User: The target is the small ribosomal subunit protein bS16c from Nitzschia.

Target sequence: MLKLRLKKIGRKRAPSYRLVIMENSCRRDGRPIEEVGYYNPISKQYKFDGPKIKKWLNYGVKPTKTVFYLLKKAEII

Starting antibody Fv, numbered sequentially along each chain: VH: QVQLVQSGAEVKKPGSSVKVSCKASGYDFIVSDINWVRQAPGQGLEWMGRVDNLVSATDYAEKFKKRVTITADKSTSTAYMELSSLRSEDTAVYYCARSDIFHDELDYWGQGTLVTVSS VL: EIVLTQSPDFQSVTPKEKVTITCSANSAVNEMYWYQQKPDQSPKLWVHGTTKLASGVPSRFSGSGSGTDFTLTINSLEAEDAATYYCHHAYGTDNTFGGGTKVEIK

Modelled complex:
Amino acid sequence: MLKLRLKKIGRKRAPSYRLVIMENSCRRDGRPIEEVGYYNPISKQYKFDGPKIKKWLNYGVKPTKTVFYLLKKAEII
Amino acid sequence: QVQLVQSGAEVKKPGSSVKVSCKASGYDFIVSDINWVRQAPGQGLEWMGRVDNLVSATDYAEKFKKRVTITADKSTSTAYMELSSLRSEDTAVYYCARSDIFHDELDYWGQGTLVTVSS
Amino acid sequence: EIVLTQSPDFQSVTPKEKVTITCSANSAVNEMYWYQQKPDQSPKLWVHGTTKLASGVPSRFSGSGSGTDFTLTINSLEAEDAATYYCHHAYGTDNTFGGGTKVEIK
């Protein structure tokens, strides 16, 4: 099943996240289907592709709880 | 109404630790940071660190990095600041303050917790 | 490390007169925040984004500046404005306050 989730990138002192469409199960390579944004919790820099995100949600992709709150705060949903 | 309510005043001996709580209400705790700022008597404001409640990232001021631990409990909407190896210079009012996950300004502050370190 | 130097440390000002508080950074910063603190109270957000007044802040206050030099101005001092004012910079891992400026009514 496809999920809209944060994928951690970067390292221990400067974590950052990509907002991605991924299968939530055991895909062998674990690569995201598509990246639709980013969020850096330290610098607070972010960018979300609202049209793409809404398109995937309309296809029935489910956001994680964390992503749901993030998108609400960013006023995308 | 956004509120940050802190635990009560404490008196501590040198060498001990203190843990101050900050309970948040009136907003979505998860989409915020809780920052800790202290103020010694008659002195200015000093930022100690913060915790991001969305992904639990922490960032500490270099001065406090070795002695401070900041945590959050999402289920109770409560943040904690623990300062160890207390000295008399740590006597201060300790504030928690909120920023949101997209901005750095501290828009709501707790009432402050006086910590007195004396022998 | 970013260091913020506020000037003056203290001002005693006649009511209705203009108050100017400066905050100088040791290197360029992107924006400045300001807080008001009255005795025995928590600080309150006063100005953010260098120029934007927080909710409930009277229009006699204004913020300005860029680069290394920032200013908080009260164009006509009222009695309730007697307080200590702090500048604040936060970006990435930089997070620091100025030393404060105490404003009194003469």
């Amino acid at each position: 099943m496809l999920k809209l989730r944060l994928k951690k990138i970067g390292r221990k002192r400067a974590p950052s996240y990509r907002l991605v469409i991924m299968e939530n199960s055991c895909r062998r390579d674990g690569r995201p289907i598509e990246e639709v944004g980013y969020y850096n919790p330290i610098s607070k820099q972010y960018k979300f592709d609202g049209p793409k995100i809404k398109k995937w949600l309309n296809y029935g992709v489910k956001p994680t709880k964390t992503v749901f709150y993030l998108l609400k705060k960013a006023e995308i949903i | 109404q956004v509120q940050l309510v802190q635990s009560g005043a404490e008196v501590k001996k040198p060498g001990s630790s203190v843990k101050v709580s900050c309970k948040a209400s009136g907003y979505d705790f998860i989409v915020s940071d809780i920052n800790w700022v202290r103020q010694a008597p008659g002195q200015g404001l000093e930022w100690m660190g913060r915790v991001d409640n969305l992904v639990s990232a922490t960032d500490y001021a270099e001065k406090f990095k070795k002695r401070v631990t900041i945590t959050a409990d999402k289920s109770t909407s409560t943040a904690y600041m623990e300062l160890s190896s207390l000295r008399s210079e740590d006597t201060a009012v300790y504030y928690c303050a909120r920023s949101d996950i997209f901005h750095d300004e501290l828009d709501y502050w707790g009432q402050g917790t006086l910590v007195t370190v004396s022998s | 490390e970013i260091v913020l130097t506020q000037s003056p440390d203290f001002q005693s000002v006649t009511p209705k007169e203009k108050v100017t508080i400066t905050c100088s950074a040791n290197s360029a910063v992107n924006e400045m925040y300001w807080y008001q603190q009255k005795p025995d109270q928590s600080p309150k957000l006063w100005v953010h984004g260098t120029t934007k007044l927080a909710s409930g802040v009277p229009s006699r206050f204004s913020g300005s500046g860029s680069g290394t030099d920032f200013t908080l101005t009260i164009n006509s001092l009222e009695a309730e404005d007697a307080a200590t004012y702090y500048c604040h910079h936060a970006y990435g891992t930089d997070n620091t306050f100025g030393g404060g400026t105490k404003v009194e009514i003469k």

Every structure and outcome here is a computed prediction, with nothing measured at the bench.

What does VL Y91M do?

Advisor: Computed binding stays about level. The tyrosine, in CDR-L3, only grazes target Q45, and methionine finds no lasting partner. This edge of the interface seems to have little use for the aromatic ring. The starting design remains the parent, the best design so far, on which each new mutant is built.

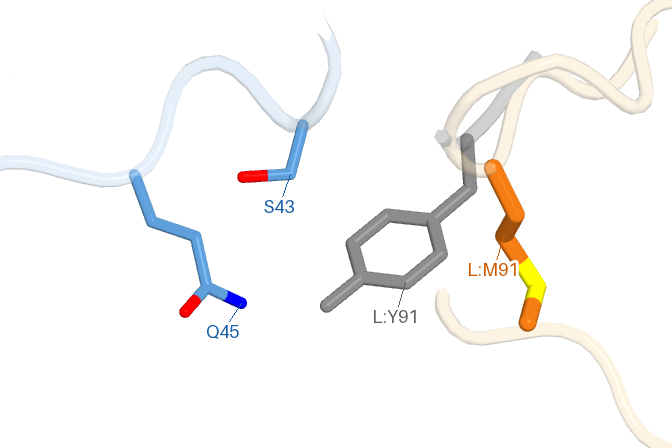
VL Y91M near target S43 and Q45, with the old side chain gray, the new one orange and target residues blue. Here and below, any dashes link polar atoms that lie close in one sampled model; the discussion ignores those that don't recur across predictions.

User: What about VH H103G, in CDR-H3?

Advisor: Predicted binding is essentially unchanged, and the parent stays. The histidine's backbone hydrogen bond to target K44 fades to a glancing contact with glycine. Meanwhile VH D52 gains a salt bridge to K44, VH D59 meets target I42, and VH R50 packs against K44 without their former close approach of like charges. VH R50 loses its bond to the target P41 backbone, and VH L54 leaves target Y39, so gains and losses may cancel.

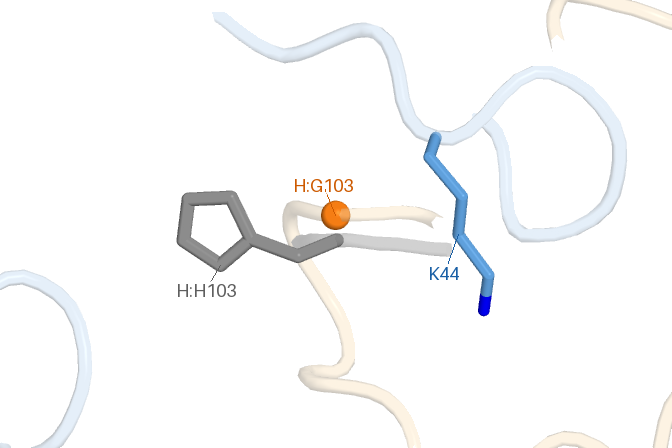
VH H103G beside target K44.

User: How does VH R50Y fare?

Advisor: It is predicted to impair binding. In CDR-H2, arginine hydrogen-bonds to the backbone of target P41 and I42, although its positive charge lies near target K44. Tyrosine removes that charge but keeps only the P41 bond. The arginine's long reach and hydrogen bonding may be worth more than relief from the repulsion.

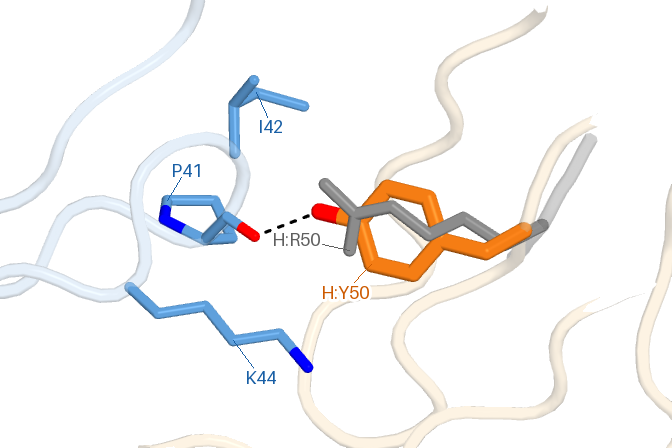
VH R50Y with target P41, I42 and K44.

User: And VH I101A?

Advisor: Computed binding goes down. This CDR-H3 isoleucine rests against target K73 while its backbone hydrogen-bonds to target Y39. The alanine mutant cannot be placed reliably, so its contacts are unknown. Alanine has the same backbone groups, which suggests that the larger side chain helps seat the loop.

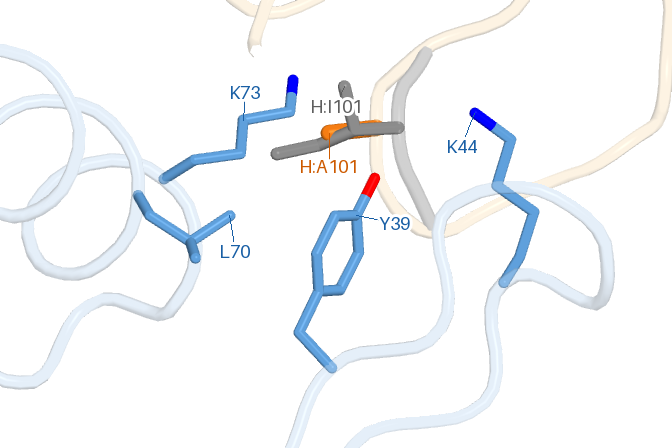
VH I101A among target Y39, K44, L70 and K73.

User: What happens with VL Y91I?

Advisor: It makes no real difference to predicted binding. The faint touch on target Q45 disappears, and isoleucine forms no stable contact of its own. VH D59 picks up packing against target I42, with no evident benefit, so the tyrosine stays.

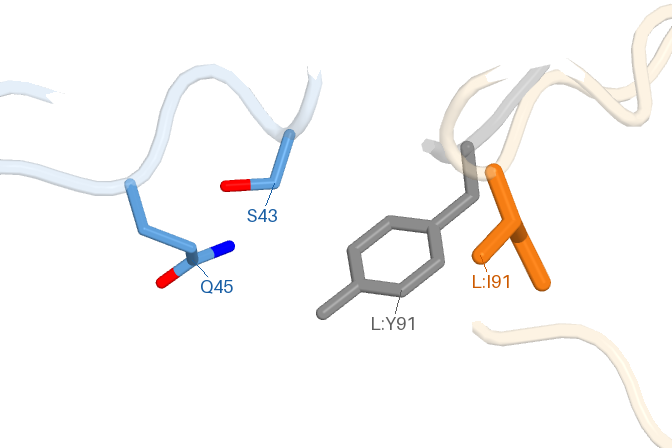
VL Y91I near target S43 and Q45.

User: What does VH S99E do?

Advisor: Computed binding falls sharply. The small CDR-H3 serine hydrogen-bonds to target K44, and with glutamate no dependable binding arrangement emerges. An acid beside a lysine might look attractive, but VH D33 already forms a salt bridge with K44. A longer, charged side chain may crowd that site or repel nearby acids.

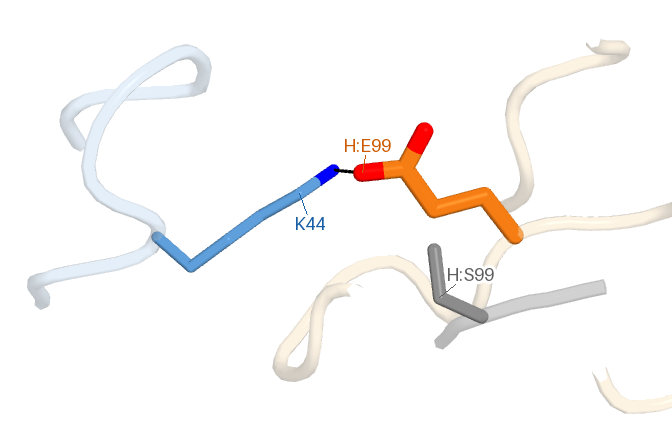
VH S99E beside target K44.

User: How about VH I101W?

Advisor: This substitution is predicted to impair binding severely. Isoleucine offers packing on target K73 and a backbone bond to target Y39, whereas the tryptophan mutant has no trustworthy placement. Since alanine also does poorly, the position probably favors a medium-sized side chain, with too little room for an indole ring.

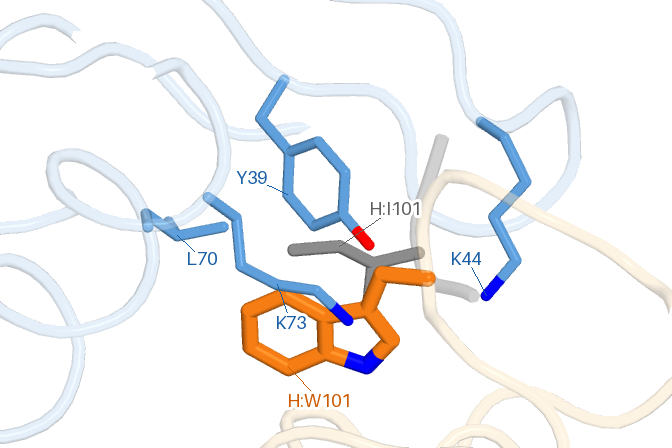
VH I101W among target Y39, K44, L70 and K73.

User: What comes of VH D104S?

Advisor: Computed binding goes up, and this mutant becomes the parent. Both aspartate and serine at this CDR-H3 position merely brush target K44. Elsewhere, VH D52 gains a salt bridge to K44, VH R50 exchanges its like-charge encounter with K44 for packing, and VH D59 reaches target I42. The VH R50 bond to target P41 and the VH L54 contact with target Y39 are lost.

The same shifts accompany VH H103G without a gain, so they do not explain this one. Possibly it helps to remove a negative charge from an acid-rich loop.

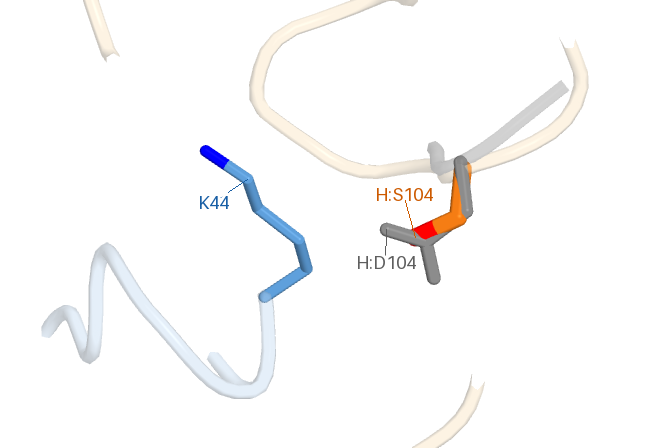
VH D104S beside target K44.

User: On that parent, what does VH F102M do?

Advisor: Predicted binding drops steeply. The CDR-H3 phenylalanine nestles among target Y39, Y46, F48, L70, K73 and A74, a largely hydrophobic pocket. Methionine keeps these neighbors except Y39, while VH L54 gains contact with target Y69 and VH I101 gains a backbone bond to target K44. Even so, a flexible chain apparently cannot replace a flat, rigid ring in this aromatic setting.

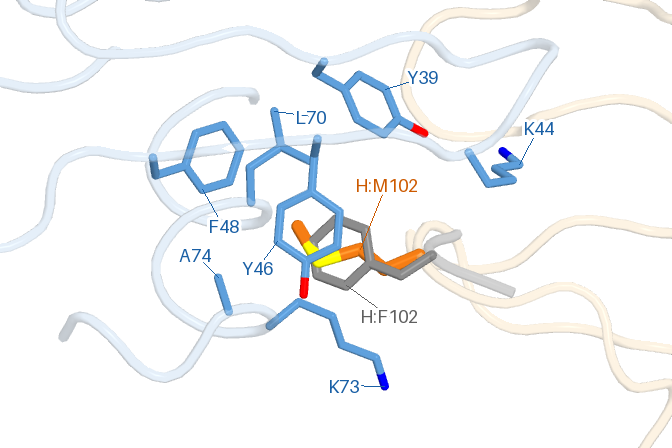
VH F102M with surrounding target residues, including Y39, Y46, F48 and L70.

User: And VH I101V?

Advisor: It is predicted to impair binding. Valine preserves the backbone bond to target Y39 but leans on that tyrosine instead of target K73. VH L54 also gains contact with Y39 and VH D100 with K73, while VH R50 stops packing against target K44. The shorter reach may matter in this parent, though the contacts give no clear cause.

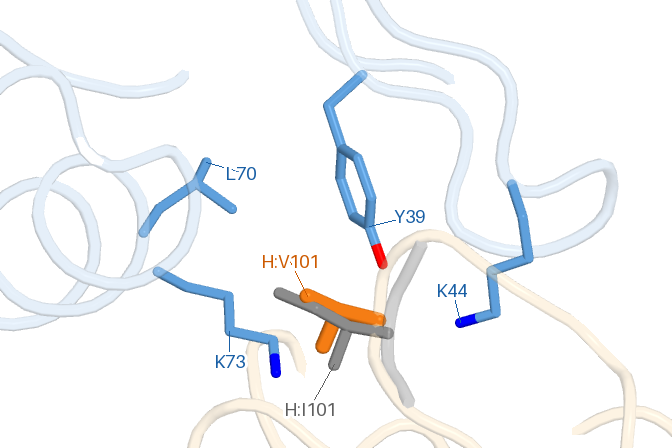
VH I101V among target Y39, K44, L70 and K73.

User: What is the result for VH D52L?

Advisor: Computed binding goes down a long way. The CDR-H2 aspartate hydrogen-bonds to target Y39, lies against P41 and forms a salt bridge with K44. Leucine can supply neither polar interaction, and the antibody is modelled in a different orientation, with the leucine against target N58. That suggests the aspartate helps fix the docking position.

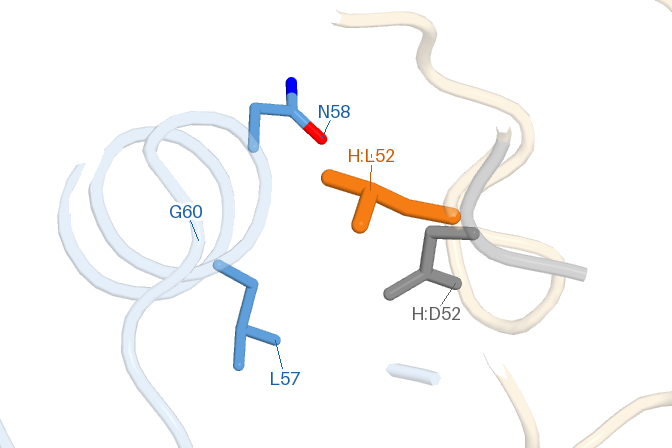
VH D52L near target L57, N58 and G60, with the old binder laid onto the new pose.

User: How does VH A57L turn out?

Advisor: It is predicted to improve binding and joins VH D104S in the parent. Alanine in CDR-H2 touches target P41, while leucine spans both P41 and P15. Covering more of these nonpolar proline rings is a plausible source of the gain.

VH D28 also gains a salt bridge to target K72, and VH D52 eases off P41. VH R50 moves its hydrogen bond from the target I42 backbone to that of P41, and again has its charge near target K44 instead of packing there.

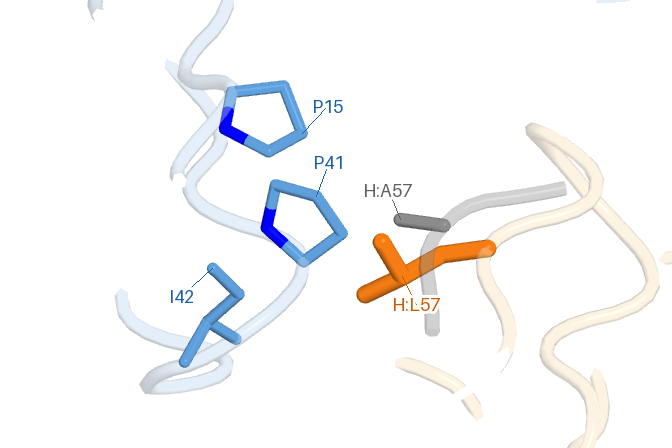
VH A57L with target P15, P41 and I42.

User: What about VH D52N?

Advisor: A large loss of binding is predicted. In this parent the aspartate only skims target Y39 and P41, so its contacts alone do not account for the result. Yet asparagine, similar in size but neutral, leaves the complex without a reliable structure. The negative charge probably matters, given the salt bridge to target K44 in the previous parent.

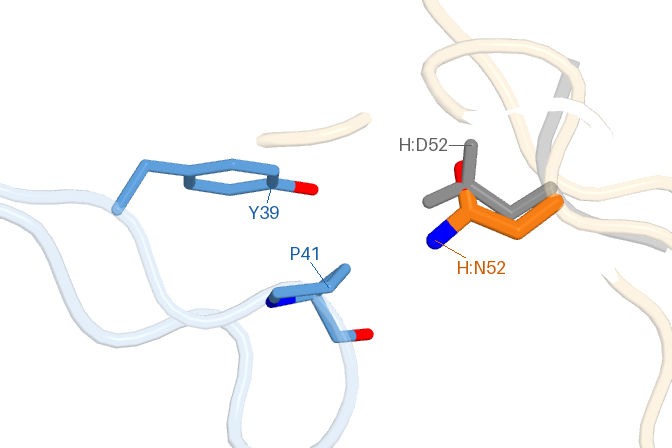
VH D52N near target Y39 and P41, with the mutant laid onto the earlier design's pose.

User: And VH D59F?

Advisor: Computed binding rises, so this substitution is carried forward too. The CDR-H2 aspartate has no persistent target contact in the parent, whereas phenylalanine lies against target P41 and I42. A hydrophobic ring likely suits that patch better than a carboxylate. VH D52 regains its salt bridge to target K44, VH L54 reaches target L70 and VH V55 reaches target Y39, while VL Y91 loses contact with target S43.

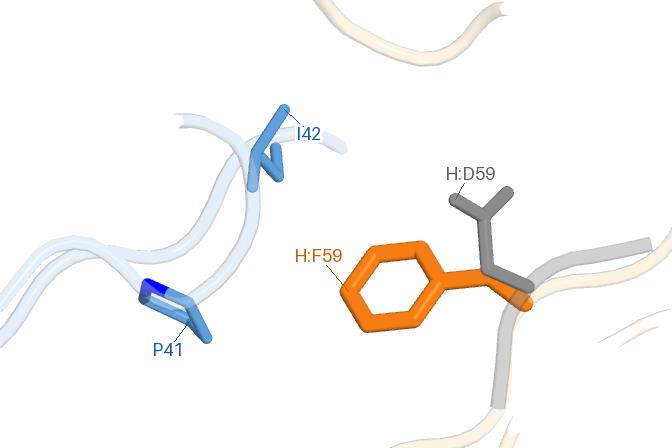
VH D59F beside target P41 and I42.

User: What does VH D33R do?

Advisor: It is predicted to impair binding greatly. The CDR-H1 aspartate forms a salt bridge with target K44, and the arginine mutant yields no credible placement. Reversing the charge presumably turns attraction into repulsion, with added bulk and with the positive VH R50 already nearby.

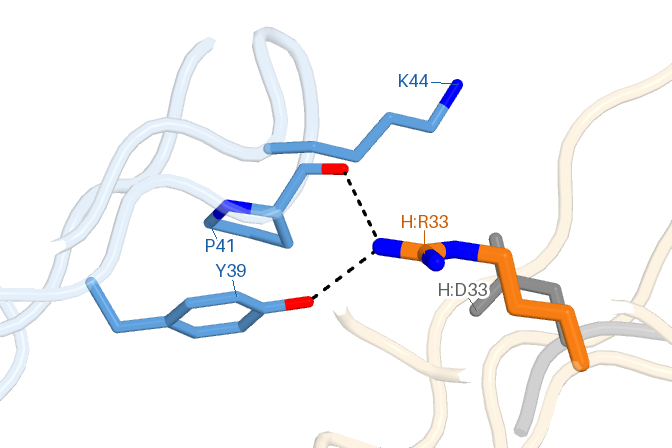
VH D33R with target Y39, P41 and K44.

User: How about VH D52W?

Advisor: Computed binding plunges. Aspartate here bonds to target Y39 and pairs with target K44, while the tryptophan mutant's position on the target is uncertain. Bulk may contribute, but what leucine, asparagine and tryptophan share is the loss of the negative charge.

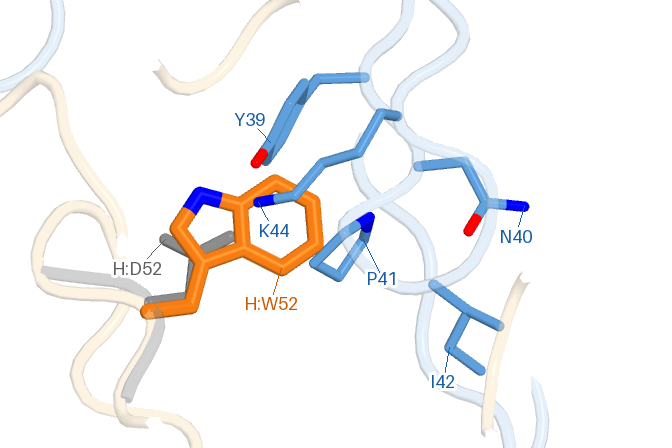
VH D52W near target Y39, P41 and K44, with the mutant laid onto the earlier design's pose.

User: What does VH I101V do on the current parent?

Advisor: This time predicted binding holds about steady, and isoleucine stays. Valine retains both the backbone bond and the packing with target Y39 but gives up target K73, and VH F102 loses its contact with Y39. The same substitution lowers computed binding in an earlier parent, so perhaps the added CDR-H2 packing makes the shorter side chain easier to tolerate.

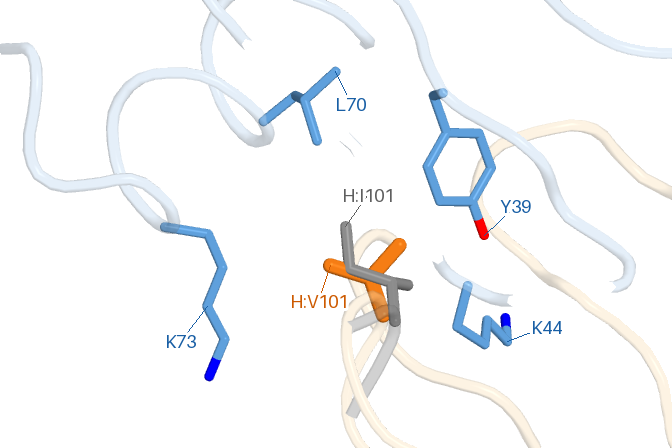
VH I101V with target Y39, K44, L70 and K73.

User: And VL Y91H?

Advisor: Computed binding hardly moves, and the parent is kept. Neither tyrosine nor histidine engages the target consistently, and VL T93 loses its contact with target I42 at no apparent cost. As with methionine and isoleucine, the position seems to contribute little.

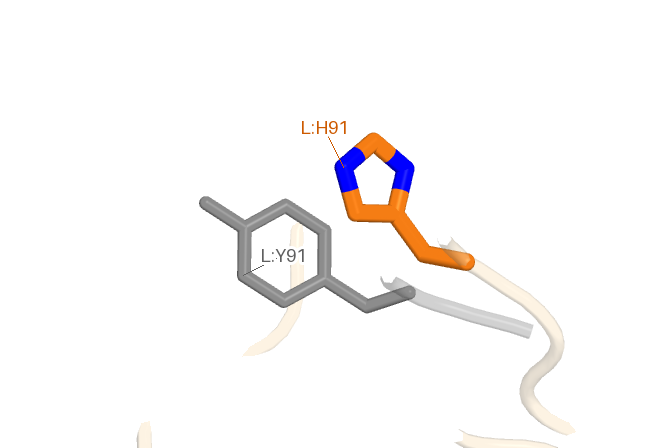
VL Y91H, with no target residue close enough to be drawn.

User: Which design is best overall, and what does this target want from a binder?

Advisor: The best carries VH A57L, D59F and D104S. Its predicted binding is far better than that of the starting design, and its interface is modelled with confidence.

Final design: VH: QVQLVQSGAEVKKPGSSVKVSCKASGYDFIVSDINWVRQAPGQGLEWMGRVDNLVSLTFYAEKFKKRVTITADKSTSTAYMELSSLRSEDTAVYYCARSDIFHSELDYWGQGTLVTVSS VL: EIVLTQSPDFQSVTPKEKVTITCSANSAVNEMYWYQQKPDQSPKLWVHGTTKLASGVPSRFSGSGSGTDFTLTINSLEAEDAATYYCHHAYGTDNTFGGGTKVEIK

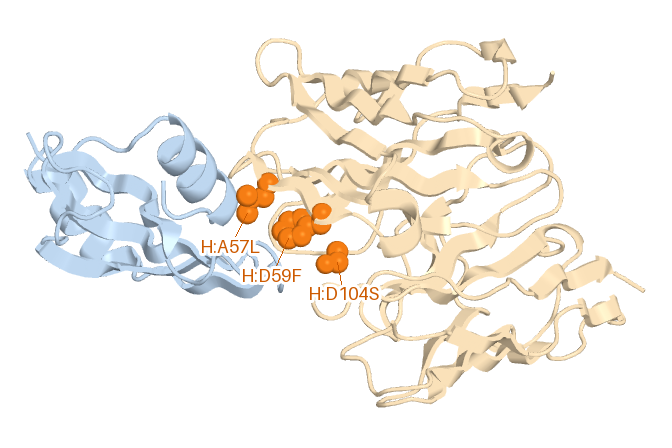
The whole final complex, with the target pale blue, the binder pale orange and side chains that differ from the start as orange spheres.

The predictions favor an interface carried mostly by VH. An aromatic ring at VH F102 fills the pocket formed by target Y39, Y46, F48, L70, K73 and A74. Beside it, VH position 101 is best served by a medium, branched hydrophobic residue, with isoleucine safer than valine.

Around target K44, they favor aspartates at VH 33 and 52, with VH R50 bonding to the nearby target backbone. Larger hydrophobic residues at VH 57 and 59 cover target P15, P41 and I42, and serine is preferred to aspartate at VH 104. VH D28 and D100 pair with target K72 and K73 respectively, and VH I30, V31, L54 and V55 add nonpolar packing, although no substitution tests these positions.

The changes to avoid, on these predictions, are removing the charge at VH 52, reversing it at VH 33, and placing tyrosine at VH 50, glutamate at VH 99, alanine or tryptophan at VH 101, or methionine at VH 102. The substitutions tried at VL 91 and VH 103 are tolerated but bring no computed gain.